# Mutations in a helical minibinder against a DUF1203 domain protein

The starting design was an 86-residue helical minibinder directed at a DUF1203 domain-containing protein from Opitutae. All structures and binding outcomes described here were computed by a structure prediction model, not measured.

Target sequence: MSTPVASPIRFAIAPISPEFVQRVRATLRDDFGRTVRVSVAEGGEPLRDQLRRAAPGERIILGGYQAVALPSEFAAIGPVFVSADGADAPPPIRDALPAGYFNRTFALRGYDALDRIAHSTLVEPERAPDEFAAMLARPGVAYLHAHFAGHGCFAARIDRSESDQAARSG

Starting binder sequence: SEEEENEELKKKIYRDLEQFKEALKKEDDDSPEVKMMIQFIDMHADDISKMKDRREIKEHAKELVRHLMAENNTDELEELLDILNQ

Modelled complex:
Amino acid sequence: MSTPVASPIRFAIAPISPEFVQRVRATLRDDFGRTVRVSVAEGGEPLRDQLRRAAPGERIILGGYQAVALPSEFAAIGPVFVSADGADAPPPIRDALPAGYFNRTFALRGYDALDRIAHSTLVEPERAPDEFAAMLARPGVAYLHAHFAGHGCFAARIDRSESDQAARSG
Amino acid sequence: SEEEENEELKKKIYRDLEQFKEALKKEDDDSPEVKMMIQFIDMHADDISKMKDRREIKEHAKELVRHLMAENNTDELEELLDILNQ
């Protein structure tokens, strides 16, 4: 049974966990426990902490990020770029996509309150606001994750914007 | 010998990872997302190349393979994971 989407649910798109960003910048250690290093962007790398693509020459860090606690072997630590010098915790983006960040088909996952995947679909960027609202409206969905290009690379967390959860975590 | 067995395991791992990277490149060689994944795989392969302990090699490789399977599962990755679980 599907929920009608006549009443759009508002959403907020959050950058990656500020705790991860701060730890990686301060220690150069990621969620694998690996030593990572600052490198120079070629341009276009999606910066999960800034919700934008890197300019050429920008200082960036590639590291493994655990976006969800693992109830299964397939929800593993995956790669993310973050900026080395960007703002520590930029505010969530409400009811809109960050410009240029989602530039082609991406995966959308709806999670329940126990961090289990309840729904999964592919989304075109021009349809994304409607798709976010629709999936957030489904029974049992607590929050969403977007993944780039269908390859499972974490892109962002999406919450209902009227929820305190929209402001808390990445 | 254990050293020879570990090198054969590493060769299998590298071969399968190269196949996966080649498949990614066929989708879009210029995308930052594909380049990121290739760099990530190369970082893990480099770590594995320095390891001497068979358990450590297997556990590190399994972490990577599980991520790749979640992204794009193949019969080859399933076979590799089975080998790594032995």

The binder's second helix lay across the target's strands. From it, M36, M37, Q39, F40 and M43 covered a largely nonpolar surface that included target L62, G64, G78, P79 and F81. Around this patch, binder E33, K35 and D47 formed salt bridges with target R53, E42 and R34, respectively. The third helix placed E63 against target F32 and H67 against target G78 and P79, while the first helix reached target H151.

Each mutant was made from the best design up to that point, called the parent, and was compared with it.

## F to M at position 40 and E to R at position 63

The first mutant combined F to M at position 40 with E to R at position 63, and it ranked far worse than the starting design. Binder F40 had rested on target F32, G64, G78 and P79, and binder E63 on target F32. The model could not place the mutant reliably, so its contacts were unknown. Glycines leave a flat surface that suits an aromatic ring, and methionine may have covered it poorly, but the charge reversal could also have contributed. Neither mutation was kept.

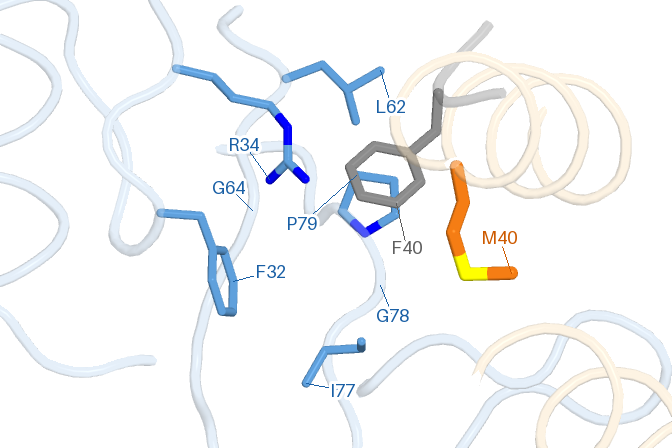
F to M at binder position 40 near target F32, G64, G78 and P79, with the old side chain in gray, the new one in orange and target residues in blue. These views use one predicted model apiece and draw its polar contacts as dashes; only those that persist from model to model count as bonds in the text.

## M to T at position 36

Changing M to T at position 36 was predicted to weaken binding. The methionine had stretched across target L62, P79, V80, F81 and C153, whereas threonine reached only P79 and F81. A short, branched side chain probably could not span this surface. Binder E71 gained a contact with target G152, but the parent stayed ahead.

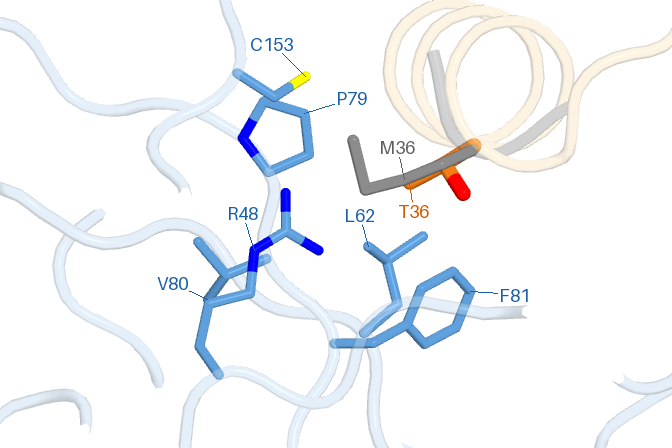
M to T at binder position 36, with target L62, P79, V80, F81 and C153.

## H to F at position 44

With H to F at position 44, the mutant ranked about level with the parent. Both rings, projecting from the second helix, lay against target F32. The more hydrophobic one found no new partner and offered no evident advantage, so histidine was retained.

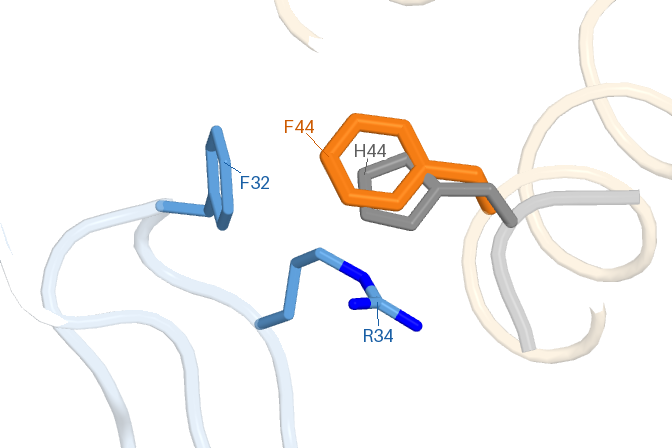
H to F at binder position 44, beside target F32 and R34.

## F to L at position 40

The mutation F to L at position 40 left the binder far less likely to bind, by the model. No dependable complex emerged to replace the one in which phenylalanine covered target F32, G64, G78 and P79. Because leucine is also hydrophobic, this single mutation suggested that the site needed the breadth and flatness of a ring as well. The parent kept F40.

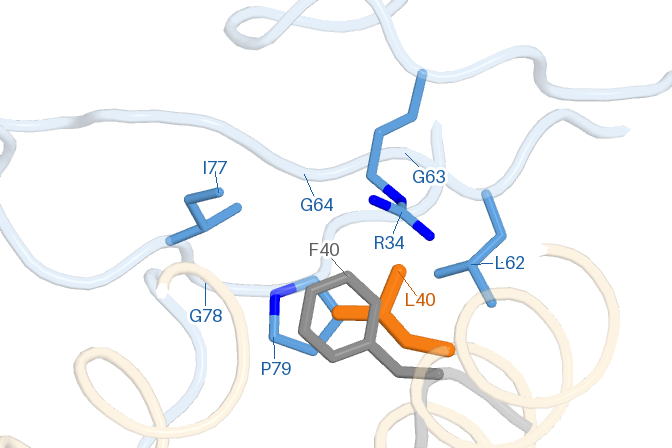
F to L at binder position 40, with target L62, G64, G78 and P79.

## M to L at position 37

The mutant carrying M to L at position 37 was predicted to bind better. Methionine had sat against target P79, while leucine only grazed P79 and H151, so the contacts did not explain the gain. Leucine favors helices and has fewer rotatable bonds, which may have helped to steady the second helix. This mutant became the parent.

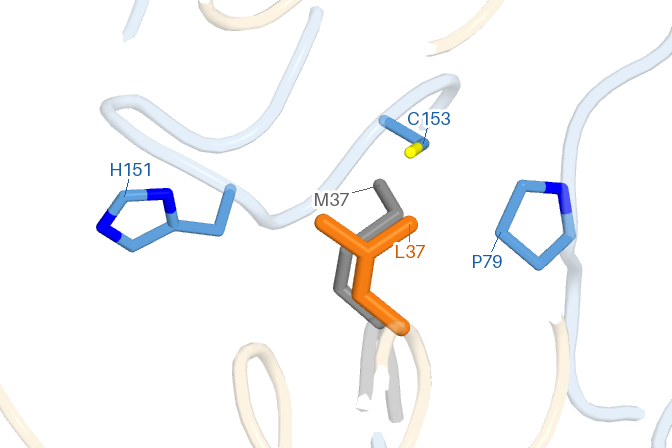
M to L at binder position 37, near target P79, H151 and C153.

## M to E at position 36 and F to Y at position 40

Together, M to E at position 36 and F to Y at position 40 gave a mutant that was superior by the score. In the parent, binder M36 had touched target R48 as well as the nonpolar patch. Glutamate turned that contact into a salt bridge and still lay along target L62, P79 and F81, although it gave up V80, G152 and C153. Tyrosine kept a ring over target G64, G78 and P79 but no longer touched F32.

Glutamate plausibly suited a site where a nonpolar surface bordered an arginine, since it offered a short hydrocarbon stem with a negative tip. The benefit could not be assigned to either mutation alone, and both were carried forward.

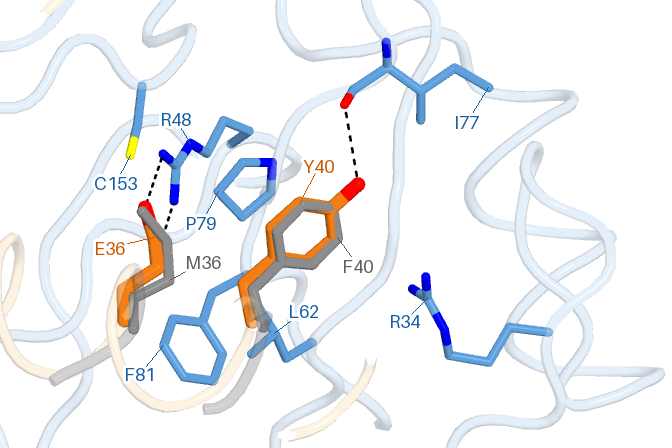
M to E at binder position 36 and F to Y at position 40, with target R48, L62, I77, P79 and F81.

## K to Y at position 12 and E to V at position 63

A mutant with K to Y at position 12 and E to V at position 63 ranked worse. Position 12, in the first helix, had no lasting contact with the target as either residue. At position 63, valine lost the glutamate's contact with target F32, perhaps because it was too short. Elsewhere, binder M43 left target R34, while binder H60 moved onto R34 and binder L37 onto target P79. The parent was unchanged.

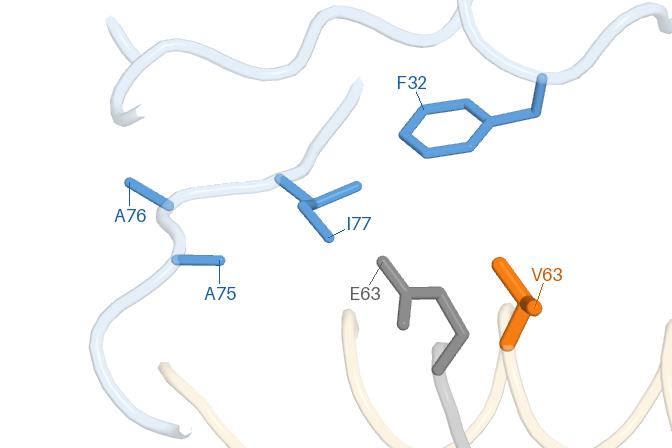
E to V at binder position 63, with target F32, A75, A76 and I77.

## D to N at position 47

Replacing D with N at position 47 was predicted to weaken binding greatly. Aspartate had formed a salt bridge with R34 in a target loop. Asparagine, similar in size but uncharged, made a hydrogen bond to the backbone of target T35 instead. Binder M43 and H44 also lost their contacts with R34, and H44 separated from target F32.

New contacts from binder E36 to the target F81 backbone and from binder H67 to target I77 did not compensate. The salt bridge appeared to hold this whole edge of the interface in place, and D47 was retained.

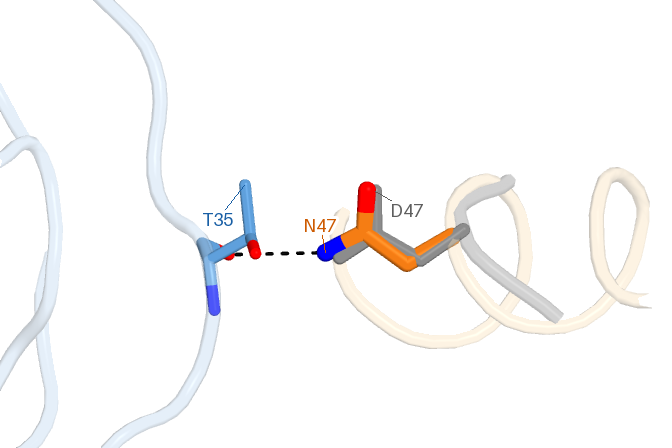
D to N at binder position 47 near target T35, with the old binder superimposed on the new pose.

## D to N at position 47 and E to K at position 59

When D to N at position 47 was paired with E to K at position 59, the mutant was far inferior by the score. Asparagine only brushed target R34, and position 59 in the third helix made no consistent contact before or after. Binder H44 lost target F32, and binder H67 lost target P79. The missing salt bridge was the likely cause, since the asparagine alone had been very costly. Both mutations were discarded.

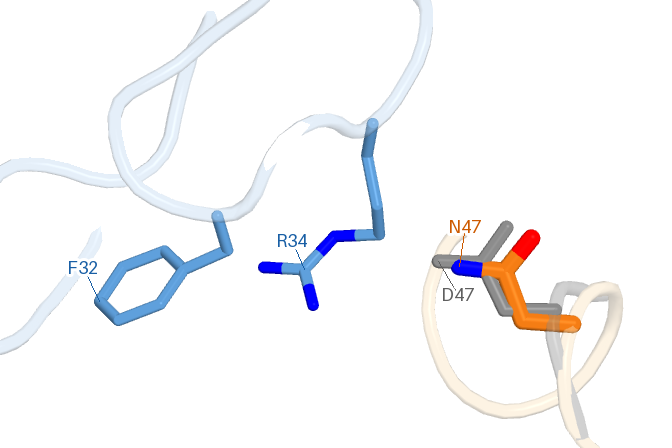
D to N at binder position 47, beside target F32 and R34.

## D to N at position 47 and N to H at position 72

The combination of D to N at position 47 and N to H at position 72 also ranked far worse. N47 lay at the fringe of target R34 and T35, with no salt bridge. Binder N72, in a loop, had touched target H151 and hydrogen-bonded to its backbone, but histidine held no contact there. Binder M43 lost target R34 and L62, and binder H44 lost target F32, despite new contacts from binder E36, H60 and H67. Any separate cost of H72 was obscured by the mutation at position 47, and neither was adopted.

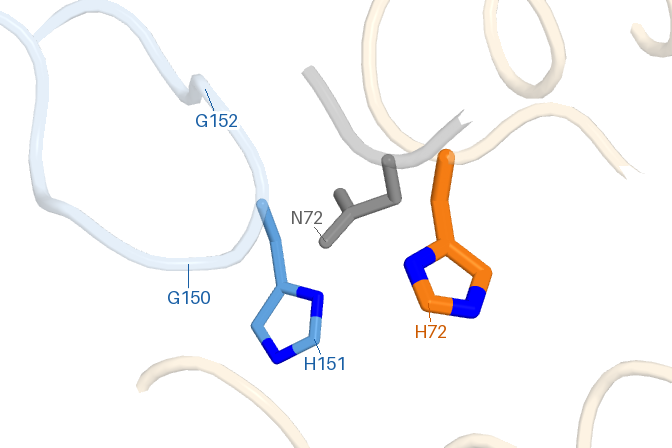
N to H at binder position 72, near target G150, H151 and G152.

## L to K at position 37 and Y to L at position 40

The model judged the mutant with L to K at position 37 and Y to L at position 40 much less likely to bind. Lysine skimmed target H151 and lacked leucine's light touch on P79. L40 still met target P79 but no longer covered G64 and G78. Binder H67 lost P79, and the salt bridge from binder E71 to target R109 disappeared. This agreed with the earlier sign that position 40 needed a ring, although the lysine may have added to the loss. The parent stood.

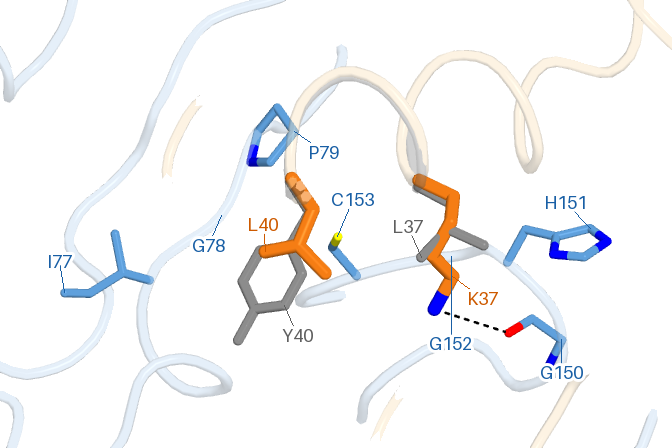
Y to L at binder position 40 and L to K at position 37 near target G78, P79 and H151, with the old binder superimposed on the new pose.

## E to V at position 63

On its own, E to V at position 63 was predicted to bind far worse than the parent. Valine again failed to reach target F32. Binder H44 also lost F32 and its hydrogen bond to target R34, and binder H67 left target P79. Valine is short and relatively unfavorable in helices, and either property could have mattered. The contacts did not establish why the penalty had been milder alongside the tyrosine at position 12. Glutamate was kept.

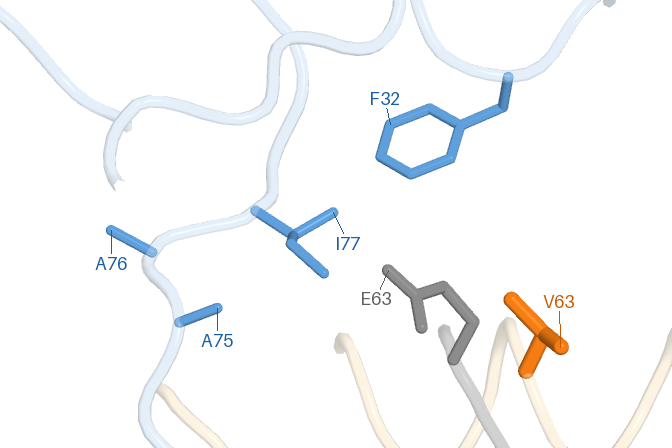
E to V at binder position 63, shown with target F32, A75, A76 and I77.

## E to W at position 63

Substituting W for E at position 63 gave a mutant that was inferior by the score. Tryptophan preserved the contact with target F32 and added one with R34. However, binder H44 lost F32, binder Y40 lost target G78, and binder H67 shifted from target P79 to I77, while binder L37 settled onto P79. The bulky ring seemed to gain its contacts by disturbing its neighbors, and it was not carried forward.

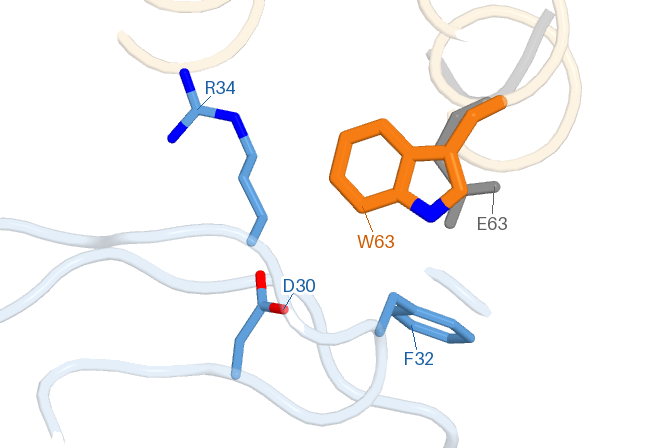
E to W at binder position 63 near target D30, F32 and R34, with the old binder superimposed on the new pose.

## E to F at position 36 and Y to L at position 40

Introducing E to F at position 36 with Y to L at position 40 was predicted to weaken binding severely. The mutant's position on the target was too uncertain to read. Phenylalanine could not reproduce the salt bridge with target R48, and leucine removed the ring over target G64, G78 and P79. Since L40 had already fared badly alone, little could be concluded about F36. Both were dropped.

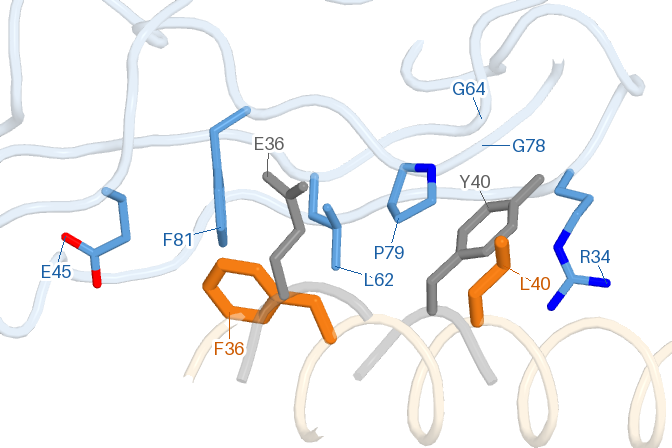
E to F at binder position 36 and Y to L at position 40, with target L62, G64, G78, P79 and F81.

## E to K at position 36 and R to A at position 66

The mutant bearing E to K at position 36 and R to A at position 66 ranked far below the parent. It yielded no trustworthy bound structure. Binder E36 had paired with target R48, whereas binder R66 had only lightly touched target E73 and F74. Repulsion between lysine and R48 was a plausible explanation, though the alanine was never tested separately. The parent remained in place.

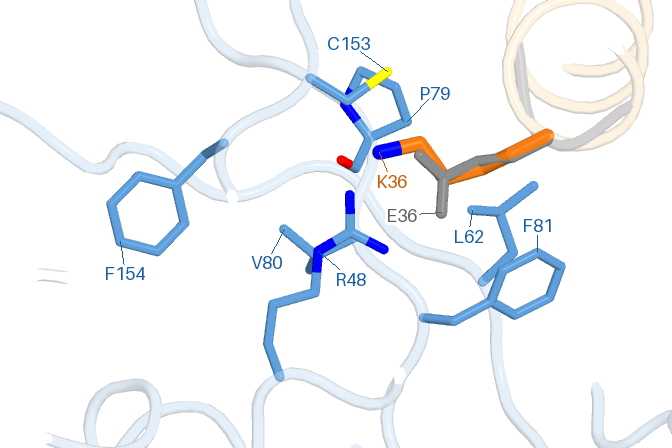
E to K at binder position 36 near target R48, L62, P79 and F81, with the mutant superimposed on the earlier design's pose.

## Y to T at position 40

With Y to T at position 40, the binder was far less likely to bind, by the model. The tyrosine's packing over target G64, G78 and P79 gave way to a complex that could not be modelled with any certainty. Threonine has a hydroxyl group but nothing like the reach or area of tyrosine, which again pointed to the ring as the important feature. Y40 was retained.

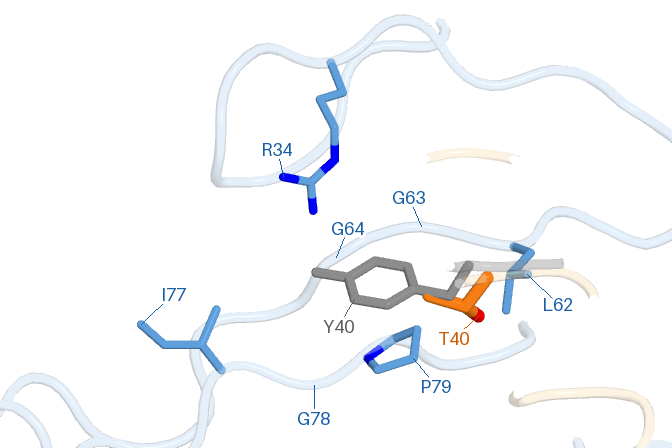
Y to T at binder position 40, with target G64, I77, G78 and P79.

## E to K at position 63 and H to F at position 67

The pair E to K at position 63 and H to F at position 67 was predicted to strengthen binding. Lysine kept the contact with target F32, suggesting that a slender side chain of sufficient length could serve with either charge. Histidine had covered target G78 and P79, and phenylalanine extended that coverage to A76 and I77. Binder L37 gained target P79 and binder H60 gained target R34, while binder V34 lost target H151 and binder H44 lost its hydrogen bond to R34.

The larger nonpolar ring may have fitted this stretch more fully, but neither mutation was tested alone. Both were kept.

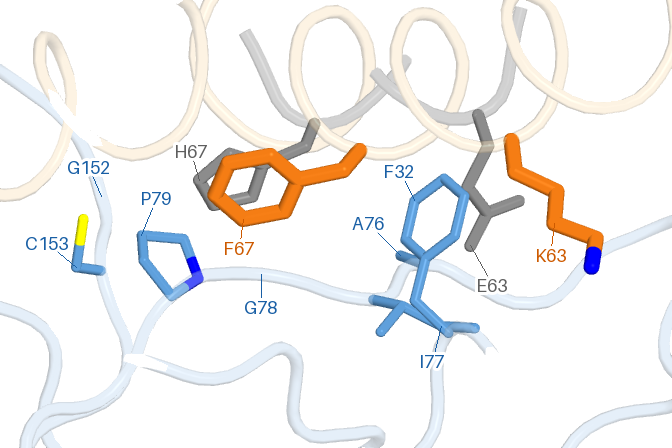
H to F at binder position 67 and E to K at position 63, with target F32, A76, I77, G78 and P79.

## The final design

The last mutant was the best overall, and it ranked far better than the starting design. It carried M to E at position 36, M to L at 37, F to Y at 40, E to K at 63 and H to F at 67.

Final binder sequence: SEEEENEELKKKIYRDLEQFKEALKKEDDDSPEVKELIQYIDMHADDISKMKDRREIKEHAKKLVRFLMAENNTDELEELLDILNQ

Its interface was modelled with confidence. Binder Y40 and F67 shared the surface at target G78 and P79, and Y40 also made a hydrogen bond to the backbone of target I77.

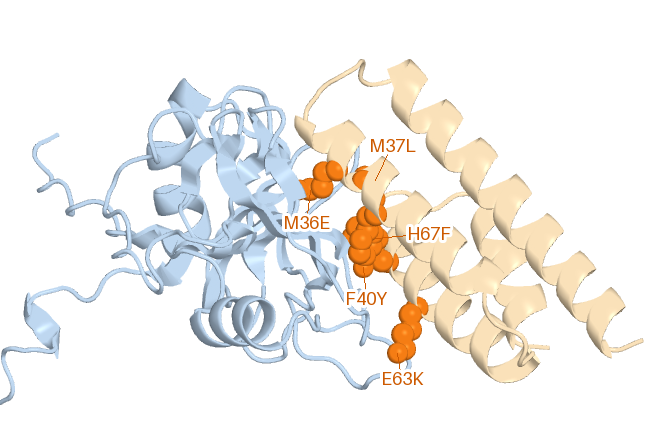
The final complex, with the target in pale blue, the binder in pale orange and the side chains that differ from the start as orange spheres.

## What the target wants from a binder

The predictions favored an aromatic ring at binder position 40, over target G64, G78 and P79, and a negative charge at position 47, facing target R34. Single mutations supported both preferences. At position 36 they favored a long side chain, with glutamate pairing with target R48 in the best design, and at position 37 they preferred leucine to methionine. Position 63 did best with a long, slender residue against target F32. Phenylalanine at 67 belonged to a favorable pair, and position 44 accepted either histidine or phenylalanine. Salt bridges from binder D28, E33, K35 and E71 completed the rim, although none of those residues was mutated.

The predictions argued against leucine or threonine at position 40, loss of the charge at 47, threonine at 36, and valine or tryptophan at 63. On less direct evidence, they also discouraged a positive charge at position 36, next to target R48.